# Designing a minibinder for a STAS/SEC14 domain-containing protein

The target is a STAS/SEC14 domain-containing protein from Chloroflexota.

Target sequence: MANHCVHRHYLNNNVHKFIFEKSDEQAVDEFCQVFEQLMREHEGSDPILMMVDLRPDGIPPFQYLLRAIRDIYSRVDNPPEFRSAYMYNRSMFLAIMRRFFSMLNLNNQRQFFENPNEPDVLQWVLEGQQPQFATDL

Starting binder sequence: SEERKAELEKEQNAKVKEDKVLDRRIEELEASGGSPEEIQALKDERDRVLAEFERLLDEEEAL

Folding the sequences together gives this model.
Amino acid sequence: MANHCVHRHYLNNNVHKFIFEKSDEQAVDEFCQVFEQLMREHEGSDPILMMVDLRPDGIPPFQYLLRAIRDIYSRVDNPPEFRSAYMYNRSMFLAIMRRFFSMLNLNNQRQFFENPNEPDVLQWVLEGQQPQFATDL
Amino acid sequence: SEERKAELEKEQNAKVKEDKVLDRRIEELEASGGSPEEIQALKDERDRVLAEFERLLDEEEAL
């Protein structure tokens, strides 16, 4: 059975990409399982770097997702910060997702990208990291 | 009530599905060079679907 939300971990820059191939409750469950695991296993104060691709099937069930995310935050002590990029292909997406995040009320870093070149998204996500080696050479 | 919340959420989900159908149809017509008039009519309907979605959210929040 194929996953409805596909998770890719880019090990070289520690970015987690989620592709919602079919944006249903199963996809939300699959996303949330990995999302909660990342929160629990995260060490340090750096934000978790995330890319979420909602271009294939759009927004998952709104209230289901909202409750699922709230439930995770109710169970996790001292949750880490996320820096998350959301990729979409319709301008009306912003109206819905702005409402979603206002109801969720979390202080995470986020940016929305309409029909982006993926390297631009990745560049934005990586700006949340400190330069740790560029001047050593 | 819990019954009213469940019905509102069912309607909210239905509006999201309607939006997805309209988005797909608009994309197909834009890719195939479809009638600008038909594309605009679908965009207008999508606007109404999204407005109704937001109204349903407002109603649930008021409960």

The structures and binding effects described here are a prediction model's estimates, and none has been measured.

## Around the target's Arg67, Met92 and Arg99

The first design edits the binder's Glu9 to Phe. Glu9, on the binder's first helix, packs against the target's Gln63 and forms a salt bridge with its Arg67. The design underperforms the starting binder in silico, and the model cannot place it on the target with confidence. A plausible reason is that an uncharged ring cannot replace a carboxylate as a partner for arginine.

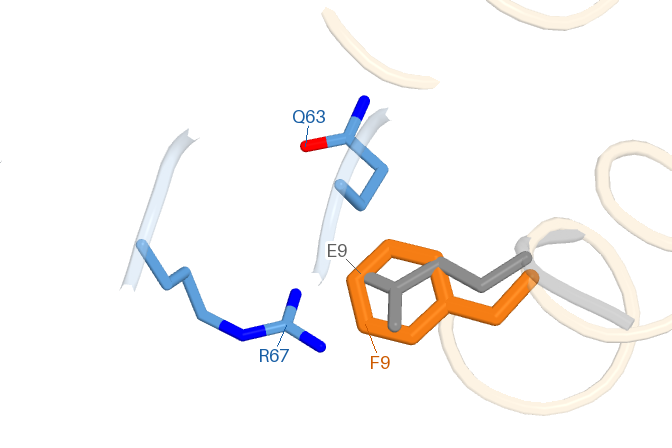
Glu9 to Phe, overlaid on the earlier pose near the target's Gln63 and Arg67, with the old side chain gray, the new one orange and target residues blue. Here and below, any dashes link polar atoms that lie close in one sampled model; the text follows the consensus of the predictions, so the two can differ.

Returning to the starting binder, the next design combines Glu9 to Met, Leu50 to Phe and Glu61 to Ala. On the second helix, Leu50 rests on the target's Met92, while Glu61 pairs with its Arg99 and lies against its Met103. The combination is computed to be unfavorable, with no reliable bound structure. Giving up salt bridges to both Arg67 and Arg99 could explain this, although the larger ring at position 50 may contribute.

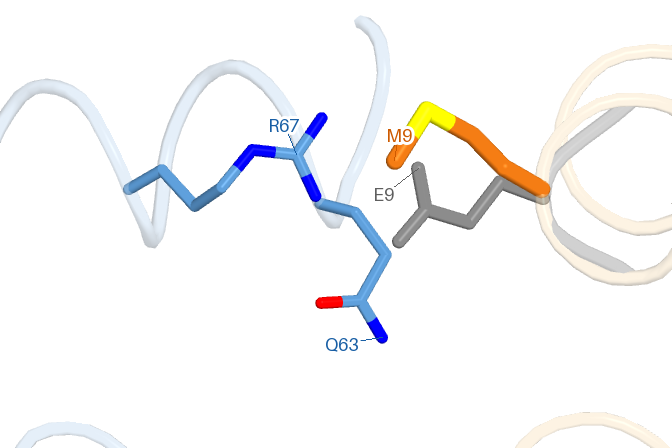
Glu9 to Met, superimposed on the earlier pose beside the target's Gln63 and Arg67.

Glu9 to Asp comes with Glu27 to Lys and Leu50 to Tyr. Glu9 and Leu50 meet the target's Arg67 and Met92, and the binder's Glu27 only grazes the target's Arg90. The result is a predicted loss, and the binder's placement is uncertain. Aspartate may be too short to reach Arg67, lysine may repel Arg90, and tyrosine may crowd Met92, but these effects cannot be separated.

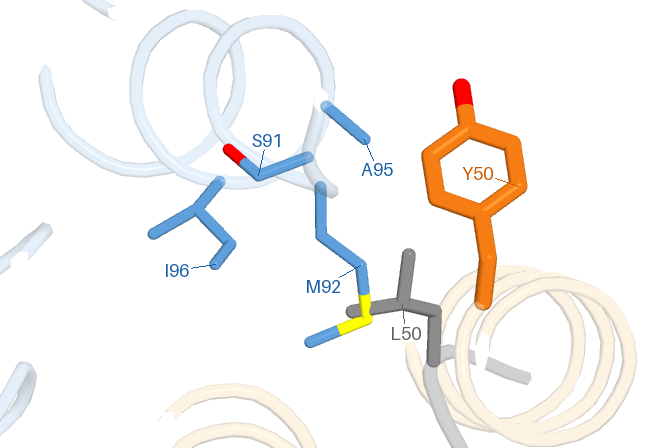
Leu50 to Tyr, with the target's Ser91, Met92, Ala95 and Ile96.

Another design edits the second helix with Phe53 to Met, Asp58 to Tyr and Glu61 to Gln. Phe53 sits against the target's Phe62 and Ile96, and both acidic residues form salt bridges with its Arg99. This set underperforms in silico and yields no dependable complex. It removes an aromatic ring from a nonpolar patch and negative charge from beside an arginine, and either could be costly.

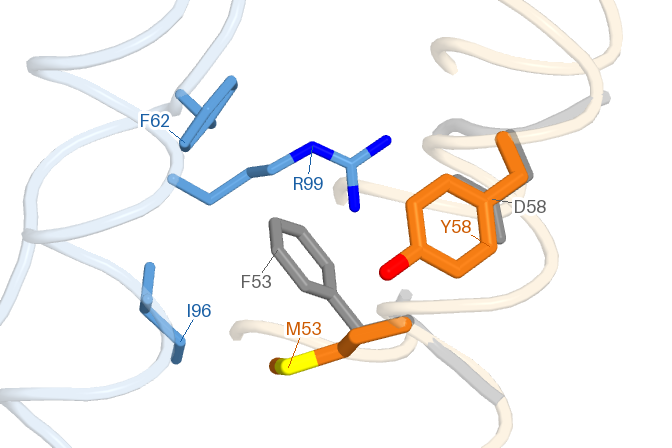
Phe53 to Met and Asp58 to Tyr, overlaid on the earlier pose with the target's Phe62, Ile96 and Arg99.

Next come Glu27 to Lys, Leu50 to Phe and Leu57 to Phe. The binder's Glu27 and Leu50 lie by the target's Arg90 and Met92, and its Leu57 packs against the target's Phe62 and Arg99. These edits are computed to be unfavorable, and the docking is unresolved. The rings may need more room than the leucines did, though the charge reversal near Arg90 is an equally possible cause.

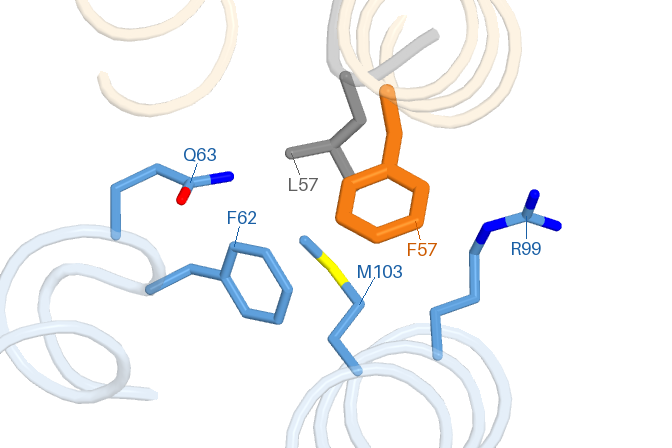
Leu57 to Phe among the target's Phe62, Gln63, Arg99 and Met103.

## Around the target's Asp57, Phe62 and Gln63

The binder's Gln12 to Thr is paired with Lys20 to Leu. Gln12 just brushes the target's Gln63, whereas Lys20 forms a salt bridge with the target's Asp57 and a hydrogen bond to that residue's backbone. A predicted loss follows, without a trustworthy binding geometry. Leucine can make neither of the lysine's polar interactions, which makes it a suspect. Threonine also tends to suit helices less well than glutamine.

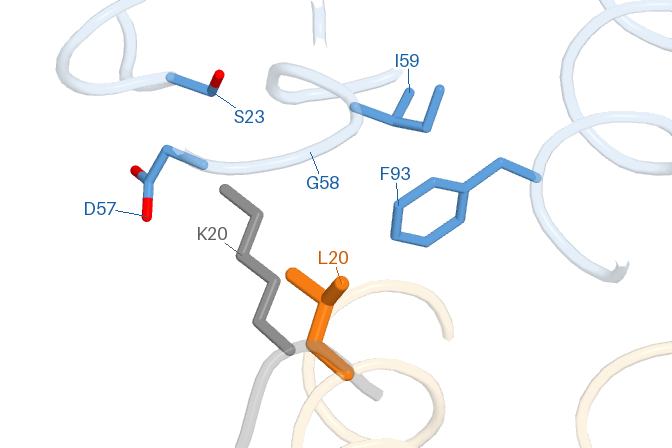
Lys20 to Leu, with the target's Ser23, Asp57, Gly58, Ile59 and Phe93.

Phe53 to Val is tested alone, at the binder position that covers the target's Phe62 and Ile96. It underperforms in silico, and the model no longer settles on a bound arrangement. Here the effect belongs to a single edit. Valine is still hydrophobic, so the likely problem is size and shape: a short, branched side chain cannot span the surface that a phenyl ring does.

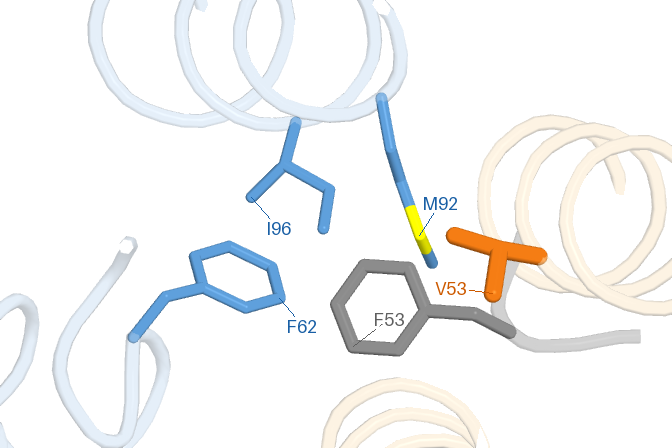
Phe53 to Val facing the target's Phe62, Met92 and Ile96.

The following design makes Gln12 to Ile, Glu27 to Asp and Asp58 to Glu. The binder's Gln12 and Glu27 make glancing contact with the target's Gln63 and Arg90, and Asp58 pairs with its Arg99. The edits are computed to be unfavorable together, and the predicted placement is unreliable. All charges are preserved, so altered reach or the removal of the polar amide at position 12 may matter, but there are no firm contacts to tell which.

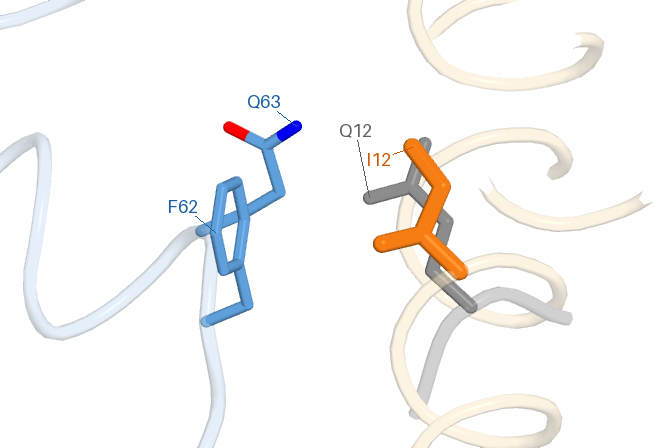
Gln12 to Ile near the target's Phe62 and Gln63.

Glu60 to Ala trims a binder side chain that hydrogen-bonds to the target's Gln63. The design performs about as well in silico as the starting binder and is not carried forward. Ala60 makes no consistent contact with the target, while the binder's Gln12 now packs against Gln63. The hydrogen bond seems dispensable, perhaps because Gln12 compensates or because water can satisfy the same groups.

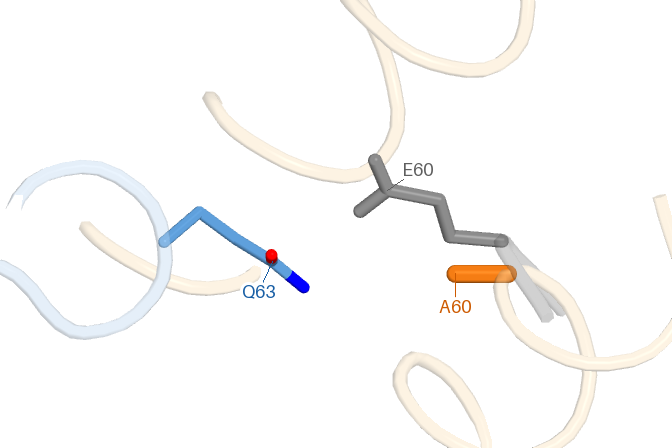
Glu60 to Ala beside the target's Gln63.

On the first helix, Glu9 to Thr joins Asn13 to Tyr and Lys20 to Tyr. Glu9 and Lys20 pair with the target's Arg67 and Asp57, and Asn13 lightly touches its Pro61 and Phe62. This design gives a predicted loss and an ill-defined complex. Removing both charge pairs while adding bulky rings may leave this helix poorly anchored. The starting binder remains the best design so far.

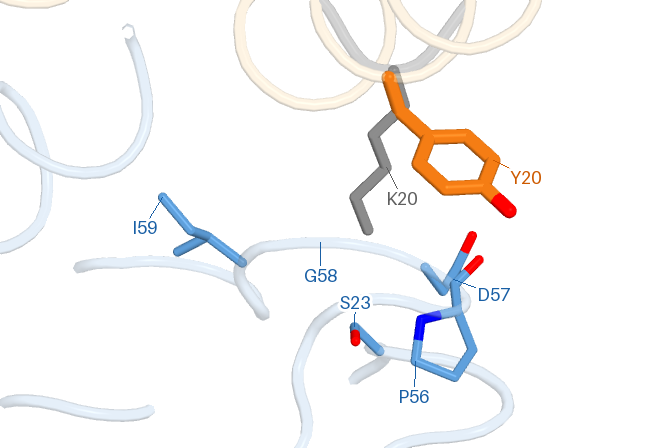
Lys20 to Tyr, laid over the earlier pose with the target's Ser23, Pro56, Asp57, Gly58 and Ile59.

## Around the target's Ile59, Arg90 and Arg99

The binder's Val16 to Leu is combined with Glu27 to Asp. Val16 only skims the target's Ile59, and Glu27 does the same at its Arg90. This design outperforms the starting binder in silico by a large margin and becomes the best design so far, so both edits are carried forward.

Leu16 makes light contact with the target's Ile59, Pro60, Phe62 and Ile96. Asp27 has no persistent partner in this structure, and the binder's Lys20 loses its hydrogen bond to the backbone of the target's Asp57. Leucine may fill a nonpolar gap that valine leaves open, and it also favors helices more. Still, such faint contacts hardly explain so large an effect, and neither edit is tested alone.

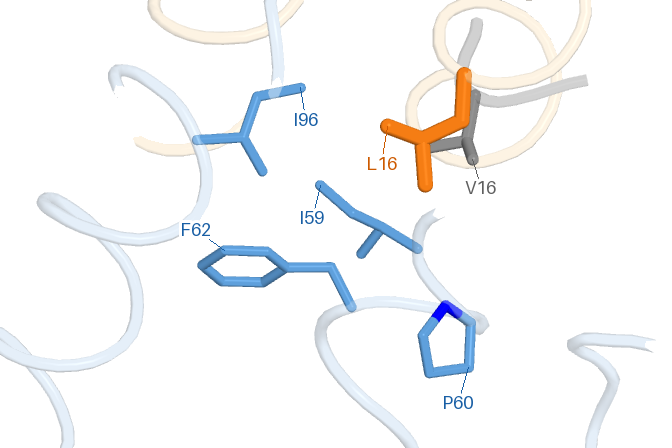
Val16 to Leu, with the target's Ile59, Pro60, Phe62 and Ile96.

From this new base come Arg46 to Gln, Ala51 to Val and Leu57 to Val. The binder's Arg46 now hydrogen-bonds to the target's Ser91 and packs against Ser91 and Met92. Ala51 has no regular target contact, and Leu57 lies on the target's Phe62 and Arg99. The set is computed to be favorable, and all three edits enter the best design so far.

Gln46 just grazes the target's Arg90 and Met92, Val51 still has no steady partner, and Val57 adds the target's Met103 to the contacts leucine made. Elsewhere, the binder's Glu54 gains a salt bridge with Arg99, its Glu61 packs against Met103, and its Lys20 packs against the target's Asp57. Less positive charge near Arg90 and a closer fit of the second helix could both help, though the credit cannot be divided.

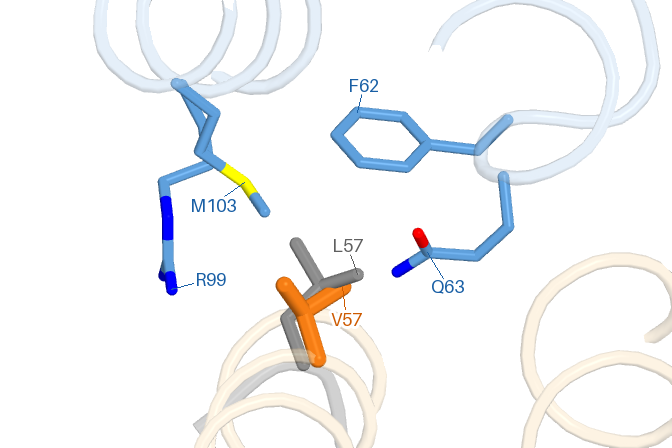
Leu57 to Val, with the target's Phe62, Gln63, Arg99 and Met103.

Lys17 to Tyr replaces a binder residue that now forms a salt bridge with the target's Asp57. The edit is computed to be roughly neutral and is not kept. Tyr17 finds no lasting target contact. The salt bridge may be expendable because the binder's Lys20 is also available to Asp57.

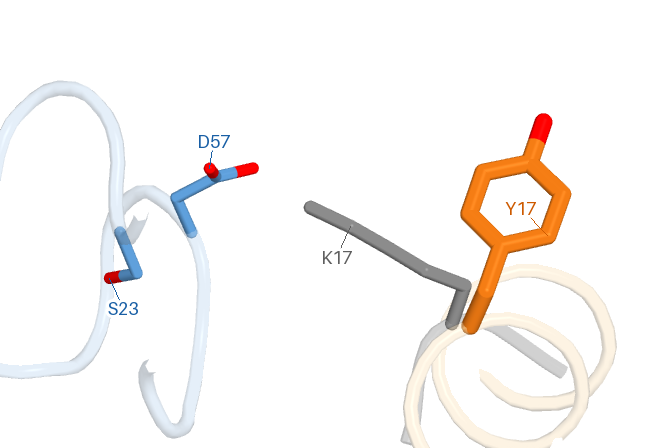
Lys17 to Tyr near the target's Ser23 and Asp57.

The next design makes Leu16 to Glu, Asp23 to Gln and Glu30 to Gly. In the best design so far, Leu16 packs against the target's Ile59 and Ile96, while the binder's Asp23 and Glu30 lie at the fringe of the target's Arg90. Together the edits bring a predicted loss.

Glu16 instead meets the target's Pro61 and hydrogen-bonds to the backbone of its Phe62. Gln23 rests against Arg90, and Gly30 has no stable contact. The salt bridge to Arg90 passes from the binder's Asp27 to its Asp19, and Leu50 gains contact with the target's Ile96. Meanwhile Asp19 leaves the target's Met92, and Asn13 leaves Pro61. A charge at a nonpolar site is a likely cost, and glycine may also weaken the helix.

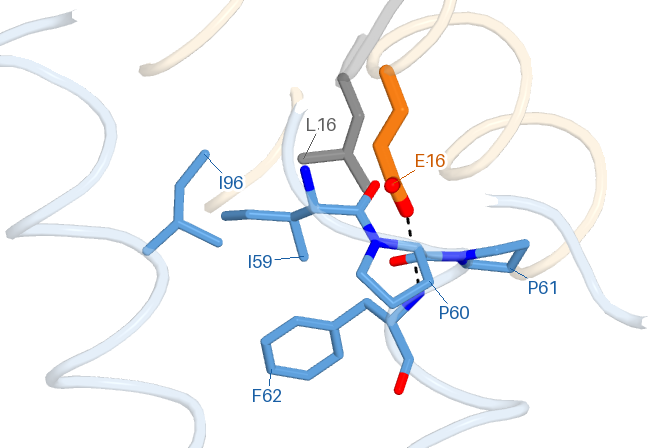
Leu16 to Glu, with the target's Ile59, Pro60, Pro61, Phe62 and Ile96.

Asp27 to Glu is tried with Val57 to Ala. The binder's Asp27 at this stage forms a salt bridge with the target's Arg90, and Val57 contacts its Phe62, Arg99 and Met103. The design underperforms in silico by a wide margin.

Glu27 hydrogen-bonds to the target's Asn89 instead of pairing with Arg90, and Ala57 touches only Arg99. The binder's Glu54 loses its salt bridge to Arg99, and its Lys43 comes close to the like-charged Arg90. Both reduced nonpolar packing and poorer charge pairing probably contribute.

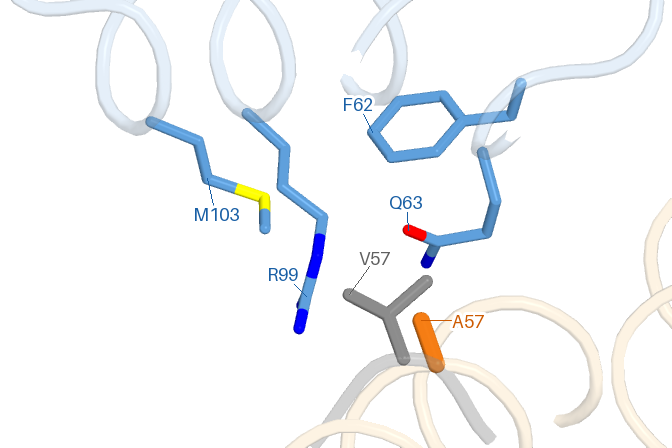
Val57 to Ala, with the target's Phe62, Gln63, Arg99 and Met103.

## The target's Gln63 and the Arg90 loop

Glu60 to Tyr revisits the binder residue that hydrogen-bonds to and packs against the target's Gln63. This single edit gives a predicted gain and is carried into the best design so far. Tyr60 keeps the packing without the hydrogen bond, and the binder's Gln12 also closes against Gln63. Alanine earlier drew in Gln12 too, with no predicted benefit, so the broad ring lying against the glutamine probably makes the difference, although the two edits were made in different backgrounds.

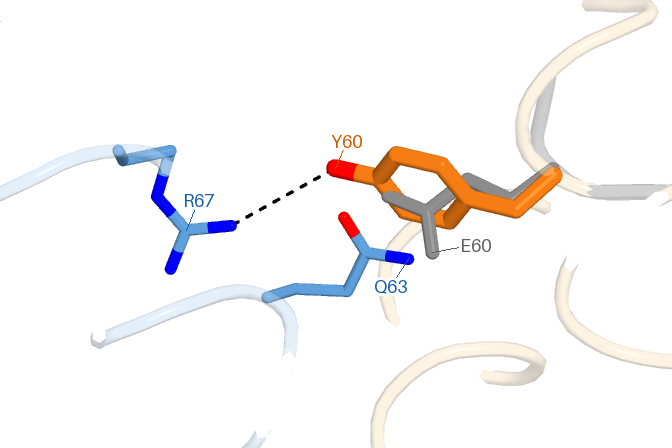
Glu60 to Tyr near the target's Gln63 and Arg67.

The binder's Asp23, which now forms a salt bridge with the target's Arg90, is edited to Asn. There is essentially no predicted change, and the edit is left behind. Asn23 packs against the target's Ser91. The charge may be spare because the binder's Asp27 can still pair with Arg90.

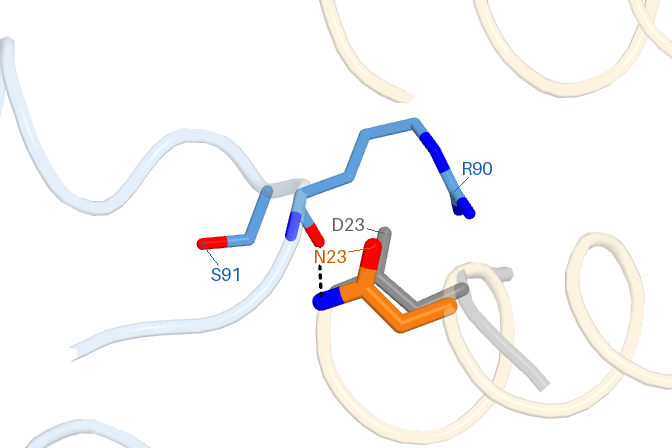
Asp23 to Asn beside the target's Arg90 and Ser91.

Asp19 to Asn is then combined with Asp23 to Asn. These binder residues respectively pack against the target's Met92 and pair with its Arg90. The pair is computed to be unfavorable.

Asn19 only brushes the target's Met92 and Phe93, while Asn23 lies against Arg90 and hydrogen-bonds to it. The binder's Val49 loses contact with Met92, as its Gln46 gains that contact and its Leu50 reaches the target's Ile96. Since Asn23 alone is neutral, the cost points to Asn19 or to the combination. The region may tolerate losing one negative charge but not both.

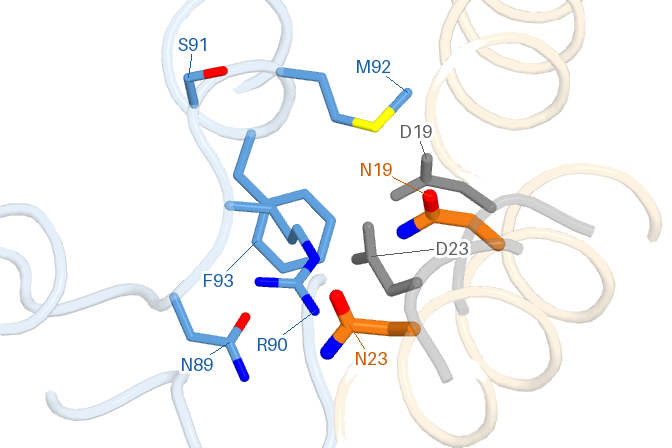
Asp19 to Asn and Asp23 to Asn, with the target's Asn89, Arg90, Ser91, Met92 and Phe93.

## What this target wants from a binder

The best design overall carries Val16 to Leu, Glu27 to Asp, Arg46 to Gln, Ala51 to Val, Leu57 to Val and Glu60 to Tyr. It far outperforms the starting binder in silico, and its interface is predicted with confidence.

Final binder sequence: SEERKAELEKEQNAKLKEDKVLDRRIDELEASGGSPEEIQALKDEQDRVLVEFERLVDEYEAL

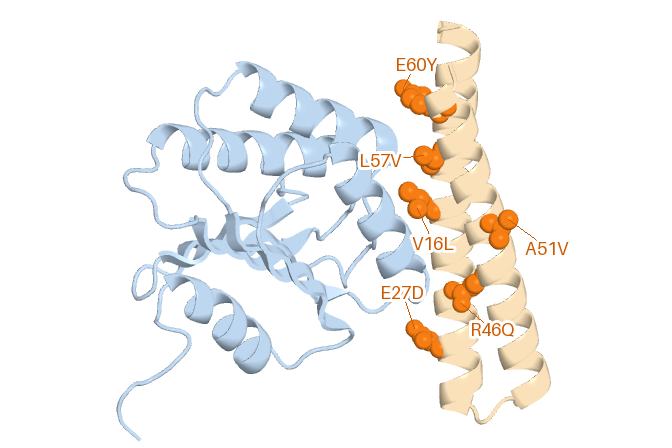
The final complex, with the target pale blue, the binder pale orange and the side chains that differ from the start shown as orange spheres.

The predictions favor a nonpolar center with well-matched side chain sizes. The binder's Phe53 covers the target's Phe62 and Ile96, Val49 and Leu50 meet its Met92, and Val57 lies on its Phe62, Arg99 and Met103. Leucine at binder position 16 belongs to the largest predicted gain, though it has no firm contact in the final structure. At the edge, an aromatic Tyr60 and a polar Gln12 suit the target's Gln63.

Around this center, the predictions favor complementary charges: the binder's Glu9 for the target's Arg67, Lys20 for its Asp57, Glu54 and Asp58 for its Arg99, and the acidic group of Asp19, Asp23 and Asp27 near its Arg90. The binder's Lys17 and Asp23 each appear replaceable alone.

The clearest edits to avoid are Phe53 to Val, Glu9 to Phe, and neutralizing Asp19 and Asp23 together. The predictions also disfavor designs with rings at binder positions 50 or 57, alanine at 57, glutamate at 16, lysine at 27 or an uncharged residue at 20, but each of these is seen only alongside other edits.